# A nanobody meets a YlxR family protein

## The starting interface

Let's begin with a nanobody that rests its CDR2 and nearby framework against a strand and a helix of its target, while CDR1 and CDR3 meet an adjoining loop. That target is a YlxR family protein from an unclassified Spiroplasma.

Target sequence: MAKQKLVYRQCIVTKVVVLRSELIRVVKTKQEQVLVDLNYCLAGKGAYVKREVAIIEKMQKKQLLEKIFKTQIVDNIYLLLLKVVKEQEHSN

Starting nanobody: EVQLVESGGGVVQPGRSLRLSCAASGFTLRNYVMHWVRQAPGKGLEWIGWILGRNIEQYNPSLKSLVTISRDDSTNTLYLQMNSLRAEDTAIYYCARGGPSSSRGGFDYWGKGTLVTVSS

Predicted structure:
């Protein structure tokens, strides 16, 4: 059912379309920086992934961010995503 | 009832440091993604960084070595430490609470801002 303001996006790993609030946005900015955008507020090209450790690990193994952004992704972006997901599991 | 009040701005000489504060009421800071943003005269908003939980944080890479965000949970206060200030750091600085995304994302509550002027 509808939950809130209804913005839907596709998870780049599962290909399932879900509420944006269930996904983490990773953005490539005009300055070619790749950042974790926790409030969907940064300008740039976005990629969305489910808030699940196994899905983040699969994304990293398949190098999906590198493919989508066509750039080198330093490992700290994937590590940061894992930290965020683990923190939100314990907070929720 | 949610309020964010920034303070600590003022005139400061280049090369100096300054710590800004953001007193929050009506909610617990630790439970939200909190951001600092700034707006220089005649420019758009520039994102500085966010903090989540205990010490999960990310900064605008152009500012990473110059800024640090911290939080005091006992006083429900967010901080922005700025070092090696330069004239281009002159701006109004805002703290903002991350909120449910509207169509473009965003912040659901903002402070009124605190002006920092870096001038010799």
């Amino acid at each position: 059912m509808a939950k809130q303001k209804l913005v839907y996006r596709q998870c780049i790993v599962t290909k399932v379309v879900v509420l944006r609030s269930e996904l983490i946005r990773v953005v490539k900015t005009k300055q070619e920086q790749v950042l974790v955008d926790l409030n969907y507020c940064l300008a740039g090209k976005g990629a969305y992934v489910k808030r699940e450790v196994a899905i983040i690990e699969k994304m990293q193994k398949k190098q999906l961010l590198e493919k989508i952004f066509k750039t080198q992704i330093v490992d700290n972006i994937y590590l940061l995503l894992l930290k965020v997901v683990k923190e939100q599991e314990h907070s929720n | 009832e949610v309020q964010l009040v920034e303070s600590g701005g003022g005139v400061v000489q280049p090369g100096r440091s300054l710590r800004l504060s953001c007193a929050a009421s009506g909610f617990t800071l630790r439970n939200y993604v909190m951001h600092w943003v700034r707006q220089a005269p005649g420019k758009g908003l520039e994102w500085i960084g966010w903090i989540l939980g205990r010490n999960i944080e990310q900064y605008n890479p152009s500012l990473k070595s110059l800024v640090t965000i911290s939080r005091d949970d006992s006083t429900n206060t967010l901080y922005l430490q700025m070092n090696s200030l330069r004239a281009e750091d002159t701006a109004i600085y805002y703290c903002a609470r991350g909120g449910p995304s509207s169509s473009r994302g965003g912040f659901d509550y903002w402070g009124k801002g605190t002006l920092v002027t870096v001038s010799s």

Every structure and every effect on binding here is computed, a judgment from structure prediction with no measurement behind it. Numbering runs sequentially along each chain, not by an antibody scheme, and residues are the binder's unless I assign them to the target.

Trp50 and Gln58 both hydrogen-bond to the backbone of target Val36, amid a nonpolar patch that includes target Leu35, Leu38 and Leu80. Leu52 and Ile56 lie along the helix. His35 and the backbones of Gly99 and Gly106 bond to target Asn39 in the loop. This design is the current lead, which each variant builds on and is compared with until one overtakes it.

## The loop contacts and their surroundings

Our first variant is His35Leu/Leu52Trp/Gly105Gln/Gly106Met. His35 and Gly106 bond to target Asn39, Gly105 brushes it, and Leu52 rests on the helix. The variant comes out behind in the prediction. Trp52 reaches target Leu38 and Met106 meets target Cys41, but Leu35 cannot supply histidine's hydrogen bond, a loss that may outweigh the added packing.

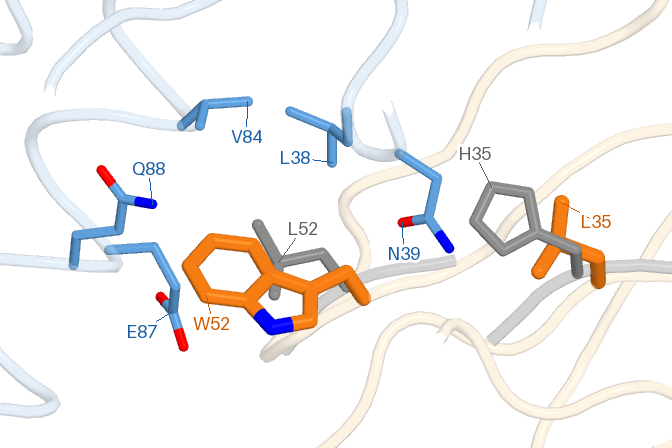
Leu52Trp and His35Leu, with old side chains gray, new ones orange, and target Leu38, Asn39, Val84, Glu87 and Gln88 blue. The close-ups each come from a single predicted structure, whose polar contacts are dashed; a bond that most other predictions lack is treated as absent in the text.

Arg54Ser/Ser103Arg changes an arginine with no regular partner and a serine whose backbone bonds to target Arg20. The prediction is about level, so the lead stands. The pose shifts and Arg103 settles against target Ser21, apparently trading one contact for another.

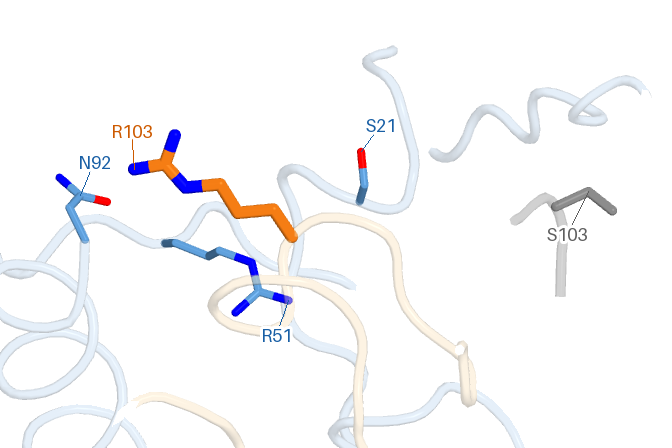
Ser103Arg near target Ser21, Arg51 and Asn92, with the old binder overlaid on the new pose.

Now take Arg54His/Gly98Phe/Arg104Lys/Gly106Phe. Gly98 skims target Asn39 and Arg104 skims target Arg20, while Gly106 makes its backbone bond. This one lands far behind, with no reliable placement on the target. Two rings replacing glycines may crowd the loop.

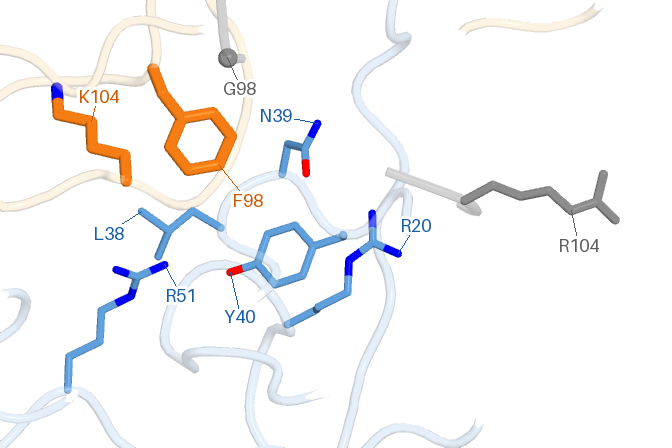
Gly98Phe and Arg104Lys beside target Arg20, Asn39 and Tyr40.

## The strand and the helix

His35Thr/Ile56Val/Gln58Ile/Gly105Glu alters the histidine bonded to target Asn39, the isoleucine on the helix, the glutamine bonded to target Val36 and a lightly engaged glycine. The prediction puts it far behind and leaves its pose uncertain. Disturbing two hydrogen-bonding sites at once is a plausible cause.

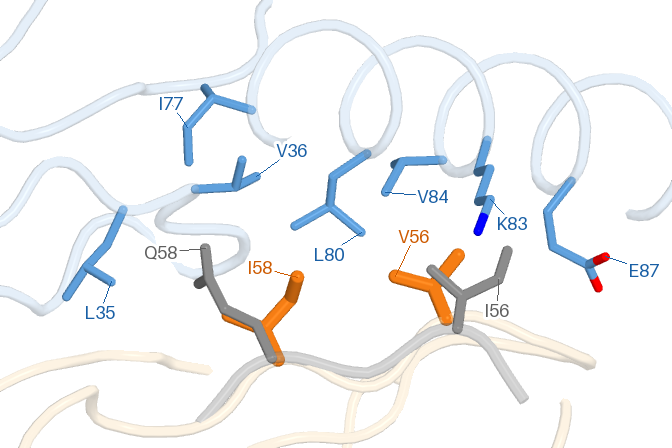
Gln58Ile and Ile56Val near target Val36, Leu80 and Lys83, with the variant overlaid on the earlier pose.

In Gln58Val/Ser101Val, valines replace that same glutamine and a serine lying against target Tyr40. The result trails by a wide margin, without a trustworthy pose. Valine's side chain cannot bond to the target strand, which may be the trouble, though the second edit could contribute.

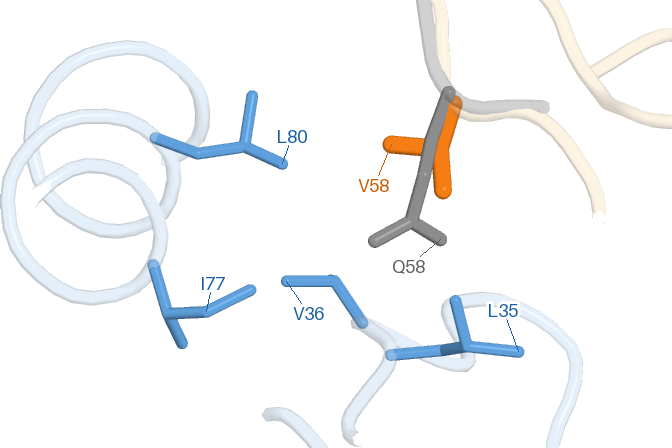
Gln58Val facing target Leu35, Val36, Ile77 and Leu80.

Arg30Tyr/Leu52Tyr/Ile56Asn changes an unengaged arginine and both aliphatic residues touching target Val84 and Glu87. It falls far behind, and no dependable complex emerges. I suspect the more polar replacements cover target Val84 poorly.

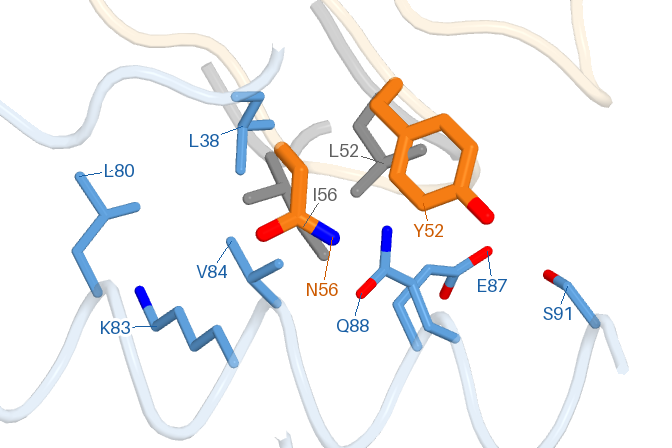
Leu52Tyr and Ile56Asn near target Lys83, Val84 and Glu87, with the variant overlaid on the earlier pose.

## Across CDR2 and CDR3

Consider Gly53Ser/Asn55Asp/Arg104Gln/Gly105Ala. Asn55 has no lasting contact, Gly53 grazes target Glu87, and Arg104 and Gly105 graze target Arg20, the glycine also brushing target Asn39 and Tyr40. This variant comes out ahead in the prediction and becomes the current lead. Ser53 now rests against target Glu87 and Ala105 against target Tyr40, while Asp55 just reaches target Lys83 and Gln104 is free. Small additions may be filling small gaps, but we can't credit any one edit.

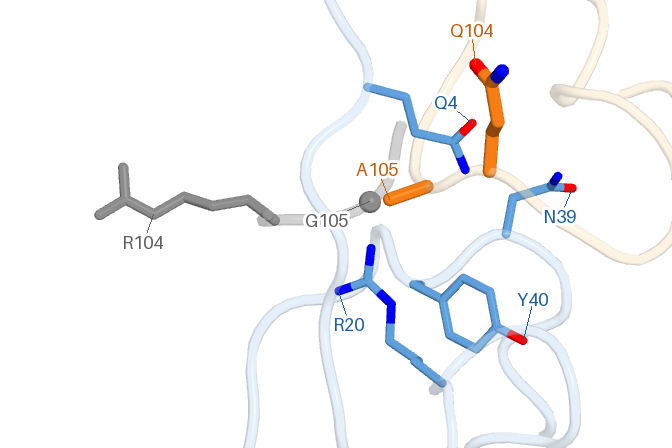
Gly105Ala and Arg104Gln with target Gln4, Arg20, Asn39 and Tyr40.

From there, Trp50Phe/Gln58Tyr/Ser102Asn/Gln104Tyr replaces both hydrogen-bond partners of target Val36, a serine grazing target Ser21 and the free glutamine. It drops far behind, with its placement unresolved. Phenylalanine lacks tryptophan's ring NH and tyrosine lacks glutamine's amide, so both strand bonds are probably lost.

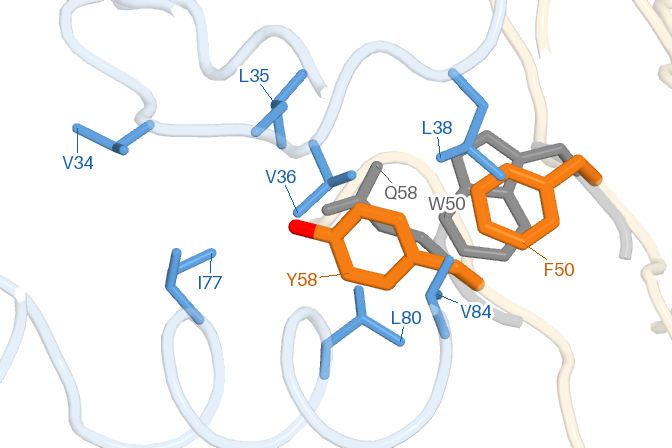
Gln58Tyr and Trp50Phe against target Leu35, Val36, Leu38 and Leu80.

Arg54Gly/Ser103Asp edits the idle arginine and a serine that now only brushes target Gln4. The predicted result is roughly a tie, and neither edit is kept. Asp103 forms hydrogen bonds with target Arg20 and Ser21, and Ser53 gains one to target Glu87. Perhaps these bonds merely repay the cost of displacing water.

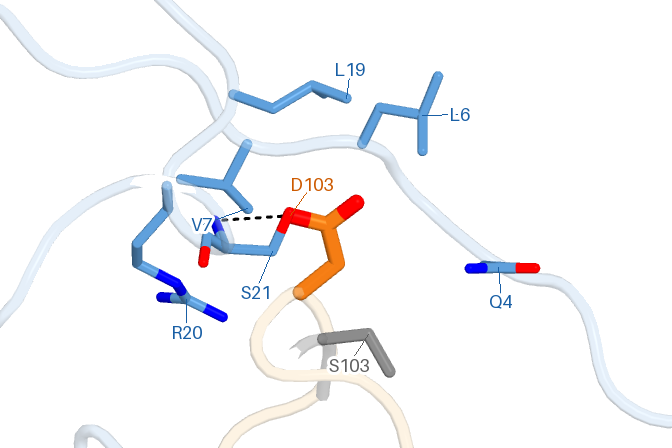
Ser103Asp near target Gln4, Arg20 and Ser21, with the old binder overlaid on the new pose.

Next, Gln58Phe/Ala105Tyr puts rings in place of the strand-bonded glutamine and the alanine touching target Tyr40. It comes out behind. Phe58 adds contact with target Ile77 but loses the hydrogen bond, Tyr105 finds no stable partner, and His35 loses its packing against target Asn39. Extra nonpolar contact seems insufficient to cover those losses.

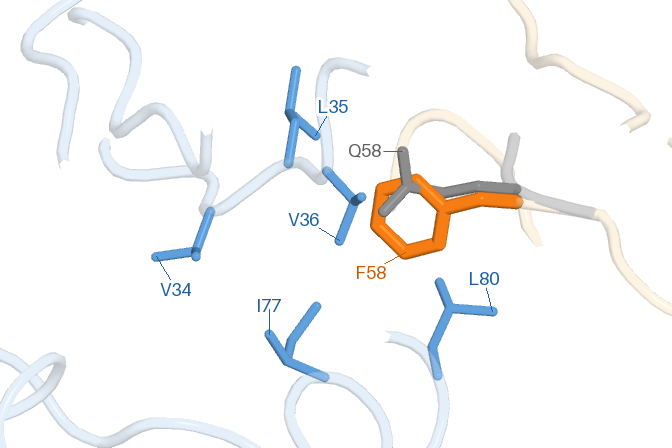
Gln58Phe among target Leu35, Val36, Ile77 and Leu80.

Leu52Trp/Ser53Tyr/Ser102Asn enlarges two residues touching target Glu87 and the serine near target Ser21. The prediction leaves it far behind. Yet Trp52 adds target Gln88, Tyr53 keeps its contact, and Arg54 gains a salt bridge to target Glu87. The contacts don't explain this result.

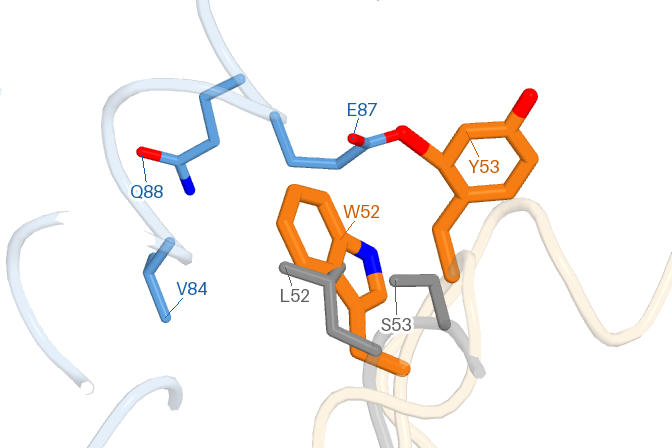
Leu52Trp and Ser53Tyr along target Val84, Glu87 and Gln88.

Leu52Tyr/Gln58Ile/Ser101Asp/Ala105Gln changes the leucine on the helix, the glutamine on the strand, a now unengaged serine and the alanine on target Tyr40. This variant finishes far behind and cannot be placed with confidence. Losing the glutamine's hydrogen bond is again one candidate among several.

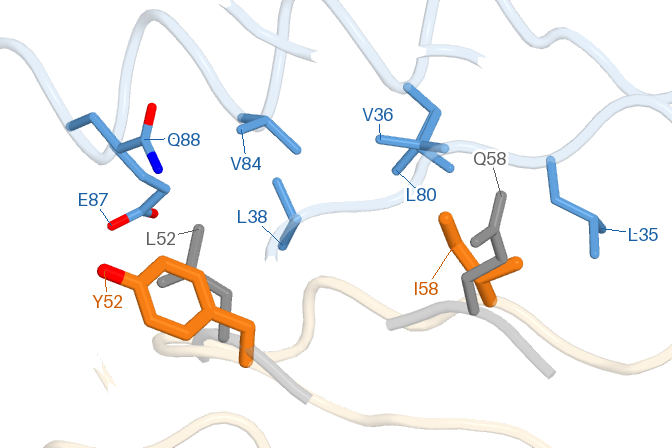
Gln58Ile and Leu52Tyr with target Val36, Leu80, Val84 and Glu87.

## Around target Ser21 and Asn39

In Arg54Gly/Gly99Ala/Ser102Glu, the arginine starts out free, while Gly99 lightly touches target Asn39 and Ser102 target Ser21. The variant moves ahead in the prediction, and all three edits enter the current lead. Ala99's backbone bonds to target Asn39 and Glu102 lies against target Ser21, although His35 loses its packing on target Asn39. Since Arg54Gly also appears in the earlier tie, the CDR3 edits may matter more, perhaps by steadying that loop.

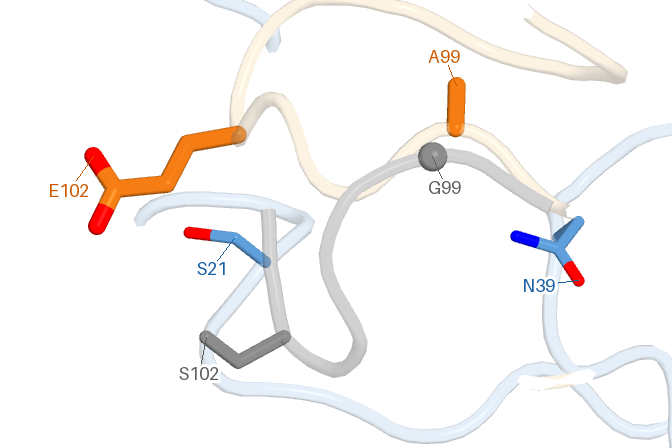
Ser102Glu and Gly99Ala beside target Ser21 and Asn39, with the old binder overlaid on the new pose.

Gly98His/Ala99Asp/Glu102Asp/Gly106Leu replaces three small residues around target Asn39 and shortens the glutamate on target Ser21. It ends up far behind, lacking a credible pose. Larger side chains may keep the CDR3 backbone from approaching closely enough to bond.

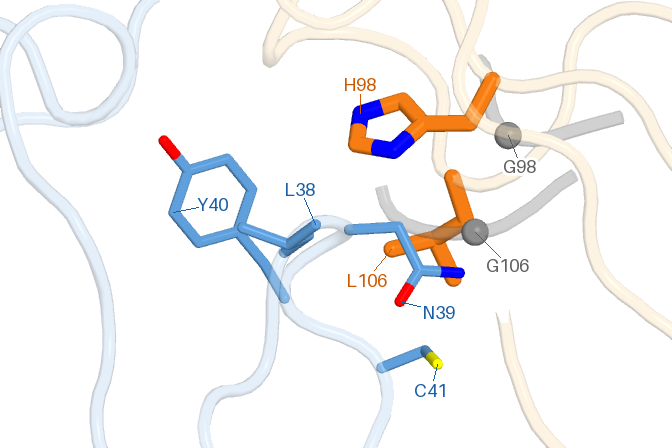
Gly98His and Gly106Leu by target Leu38, Asn39, Tyr40 and Cys41.

Glu57Asp/Glu102Gln edits two glutamates, one skimming target Leu80 and one resting on target Ser21. In the prediction, the pair falls behind. Gln102's backbone bonds to target Ser21, and Gln104 reaches target Leu6 and Val7. However, Gly106 loses its bond to target Asn39, and Trp47 and Ala105 lose packing, suggesting that CDR3 is drawn out of a more useful arrangement.

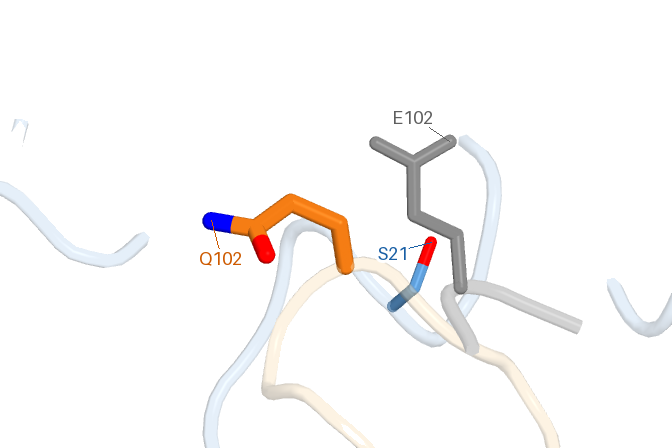
Glu102Gln next to target Ser21, with the old binder overlaid on the new pose.

With Gln104Arg/Phe107Leu, we change a glutamine grazing target Gln4 and Arg20 and a phenylalanine against target Cys41. This comes out ahead and takes over as the current lead. Leu107 meets target Asn39. Arg104 bonds to the backbone of target Ser21, uses its own backbone to bond to target Asn39, and lies against target Tyr40 and Arg51. That network may outweigh both the like charge of target Arg51 and Ala105's lost contact with target Tyr40. Notice that the starting design has this same arginine hardly engaged, so its role seems to depend on its surroundings.

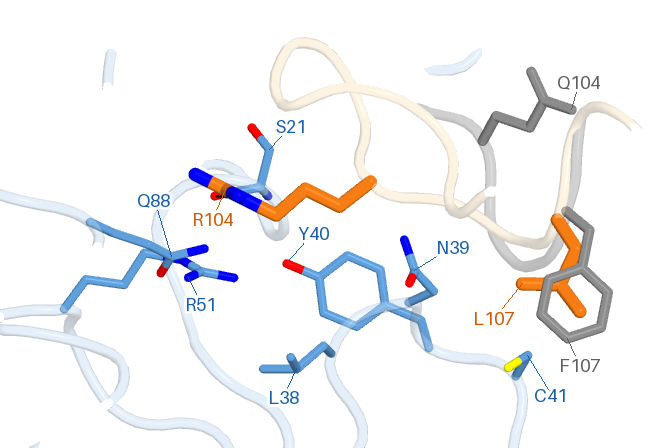
Gln104Arg and Phe107Leu near target Ser21, Asn39, Tyr40 and Arg51, with the old binder overlaid on the new pose.

## The CDR2 face and its neighbours

Ile56Tyr/Gly98Arg/Ser103Thr replaces the isoleucine on target Lys83 and Glu87, the glycine near target Asn39, and a serine brushing target Ser21 and Tyr40. The prediction places it far behind, with no settled pose. Added bulk at the helix or the loop could be responsible.

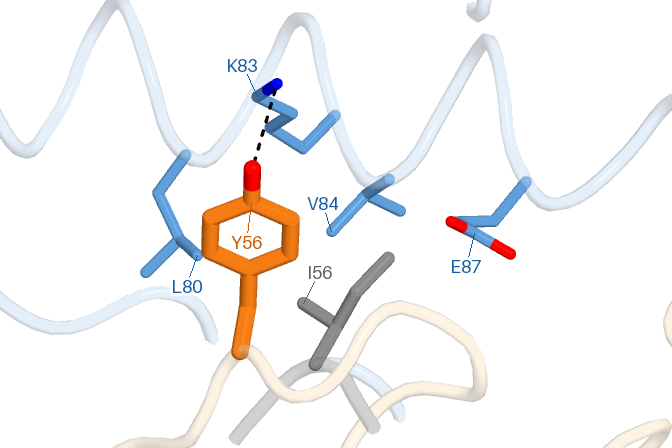
Ile56Tyr facing target Leu80, Lys83, Val84 and Glu87.

Ser53Tyr/Gln58Leu changes the serine against target Glu87 and the glutamine bonded to target Val36. It trails far behind, its position on the target in doubt. Leucine cannot make the side-chain bond, and Tyr53 appears in an earlier large setback, so either could be at fault.

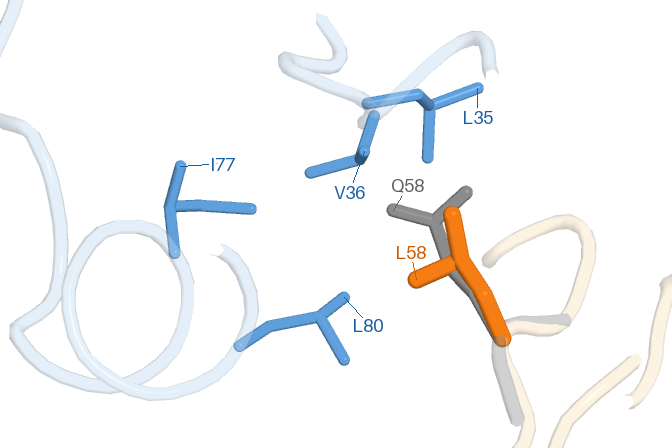
Gln58Leu near target Leu35, Val36 and Leu80, with the variant overlaid on the earlier pose.

Gln58Met/Ser103Tyr swaps that strand-bonded glutamine and the serine skimming target Ser21 and Tyr40. The variant comes out behind. Met58 keeps the packing without the hydrogen bond. Tyr103 reaches target Leu6 and Ala105 regains target Tyr40, but Arg104 loses its bonds to target Ser21 and Asn39. Trading hydrogen bonds for packing again looks unfavorable.

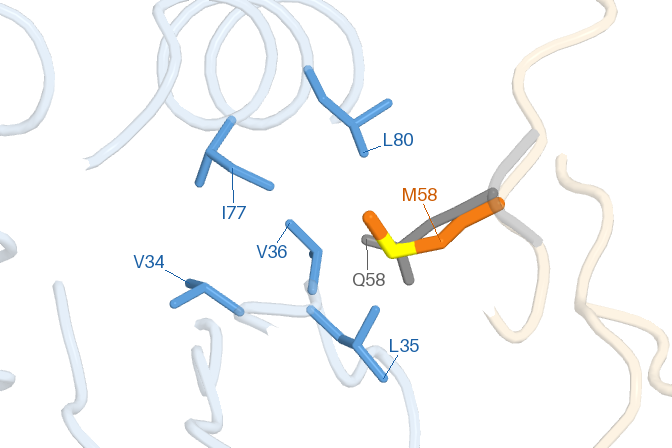
Gln58Met among target Leu35, Val36, Ile77 and Leu80.

## The whole interface

The best design overall is the lead produced by Gln104Arg/Phe107Leu. It comes out far ahead of the start in the prediction, with a confidently modelled interface. Its net edits are Gly53Ser/Arg54Gly/Asn55Asp/Gly99Ala/Ser102Glu/Gly105Ala/Phe107Leu, with position 104 back at arginine.

Final nanobody: EVQLVESGGGVVQPGRSLRLSCAASGFTLRNYVMHWVRQAPGKGLEWIGWILSGDIEQYNPSLKSLVTISRDDSTNTLYLQMNSLRAEDTAIYYCARGAPSESRAGLDYWGKGTLVTVSS

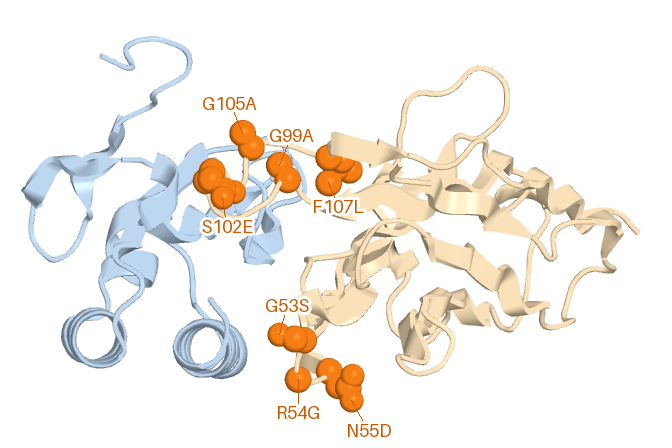
The final complex, with the target pale blue, the binder pale orange and side chains that differ from the start as orange spheres.

So what does this target want? Because the edits come in groups, each preference is an inference. At the strand, the predictions favor Trp50 and Gln58, which combine packing with hydrogen bonds to the backbone of target Val36, flanked by nonpolar Val33, Trp47 and Pro61. Every variant replacing Gln58, whether with an aliphatic or an aromatic side chain, falls behind. Along the helix, they favor medium aliphatic side chains at 52 and 56 and a small serine at 53, and they disfavor aromatic rings at all three.

Around target Asn39, the predictions favor His35 as a hydrogen-bond partner, small residues at 98, 99, 105 and 106 that let the backbone come close, and Leu107 paired with an Arg104 that reaches target Ser21. Position 54 can do without its side chain. What they advise against is crowding the small CDR3 positions, or giving up hydrogen bonds to target Val36 and Asn39 in exchange for more nonpolar contact.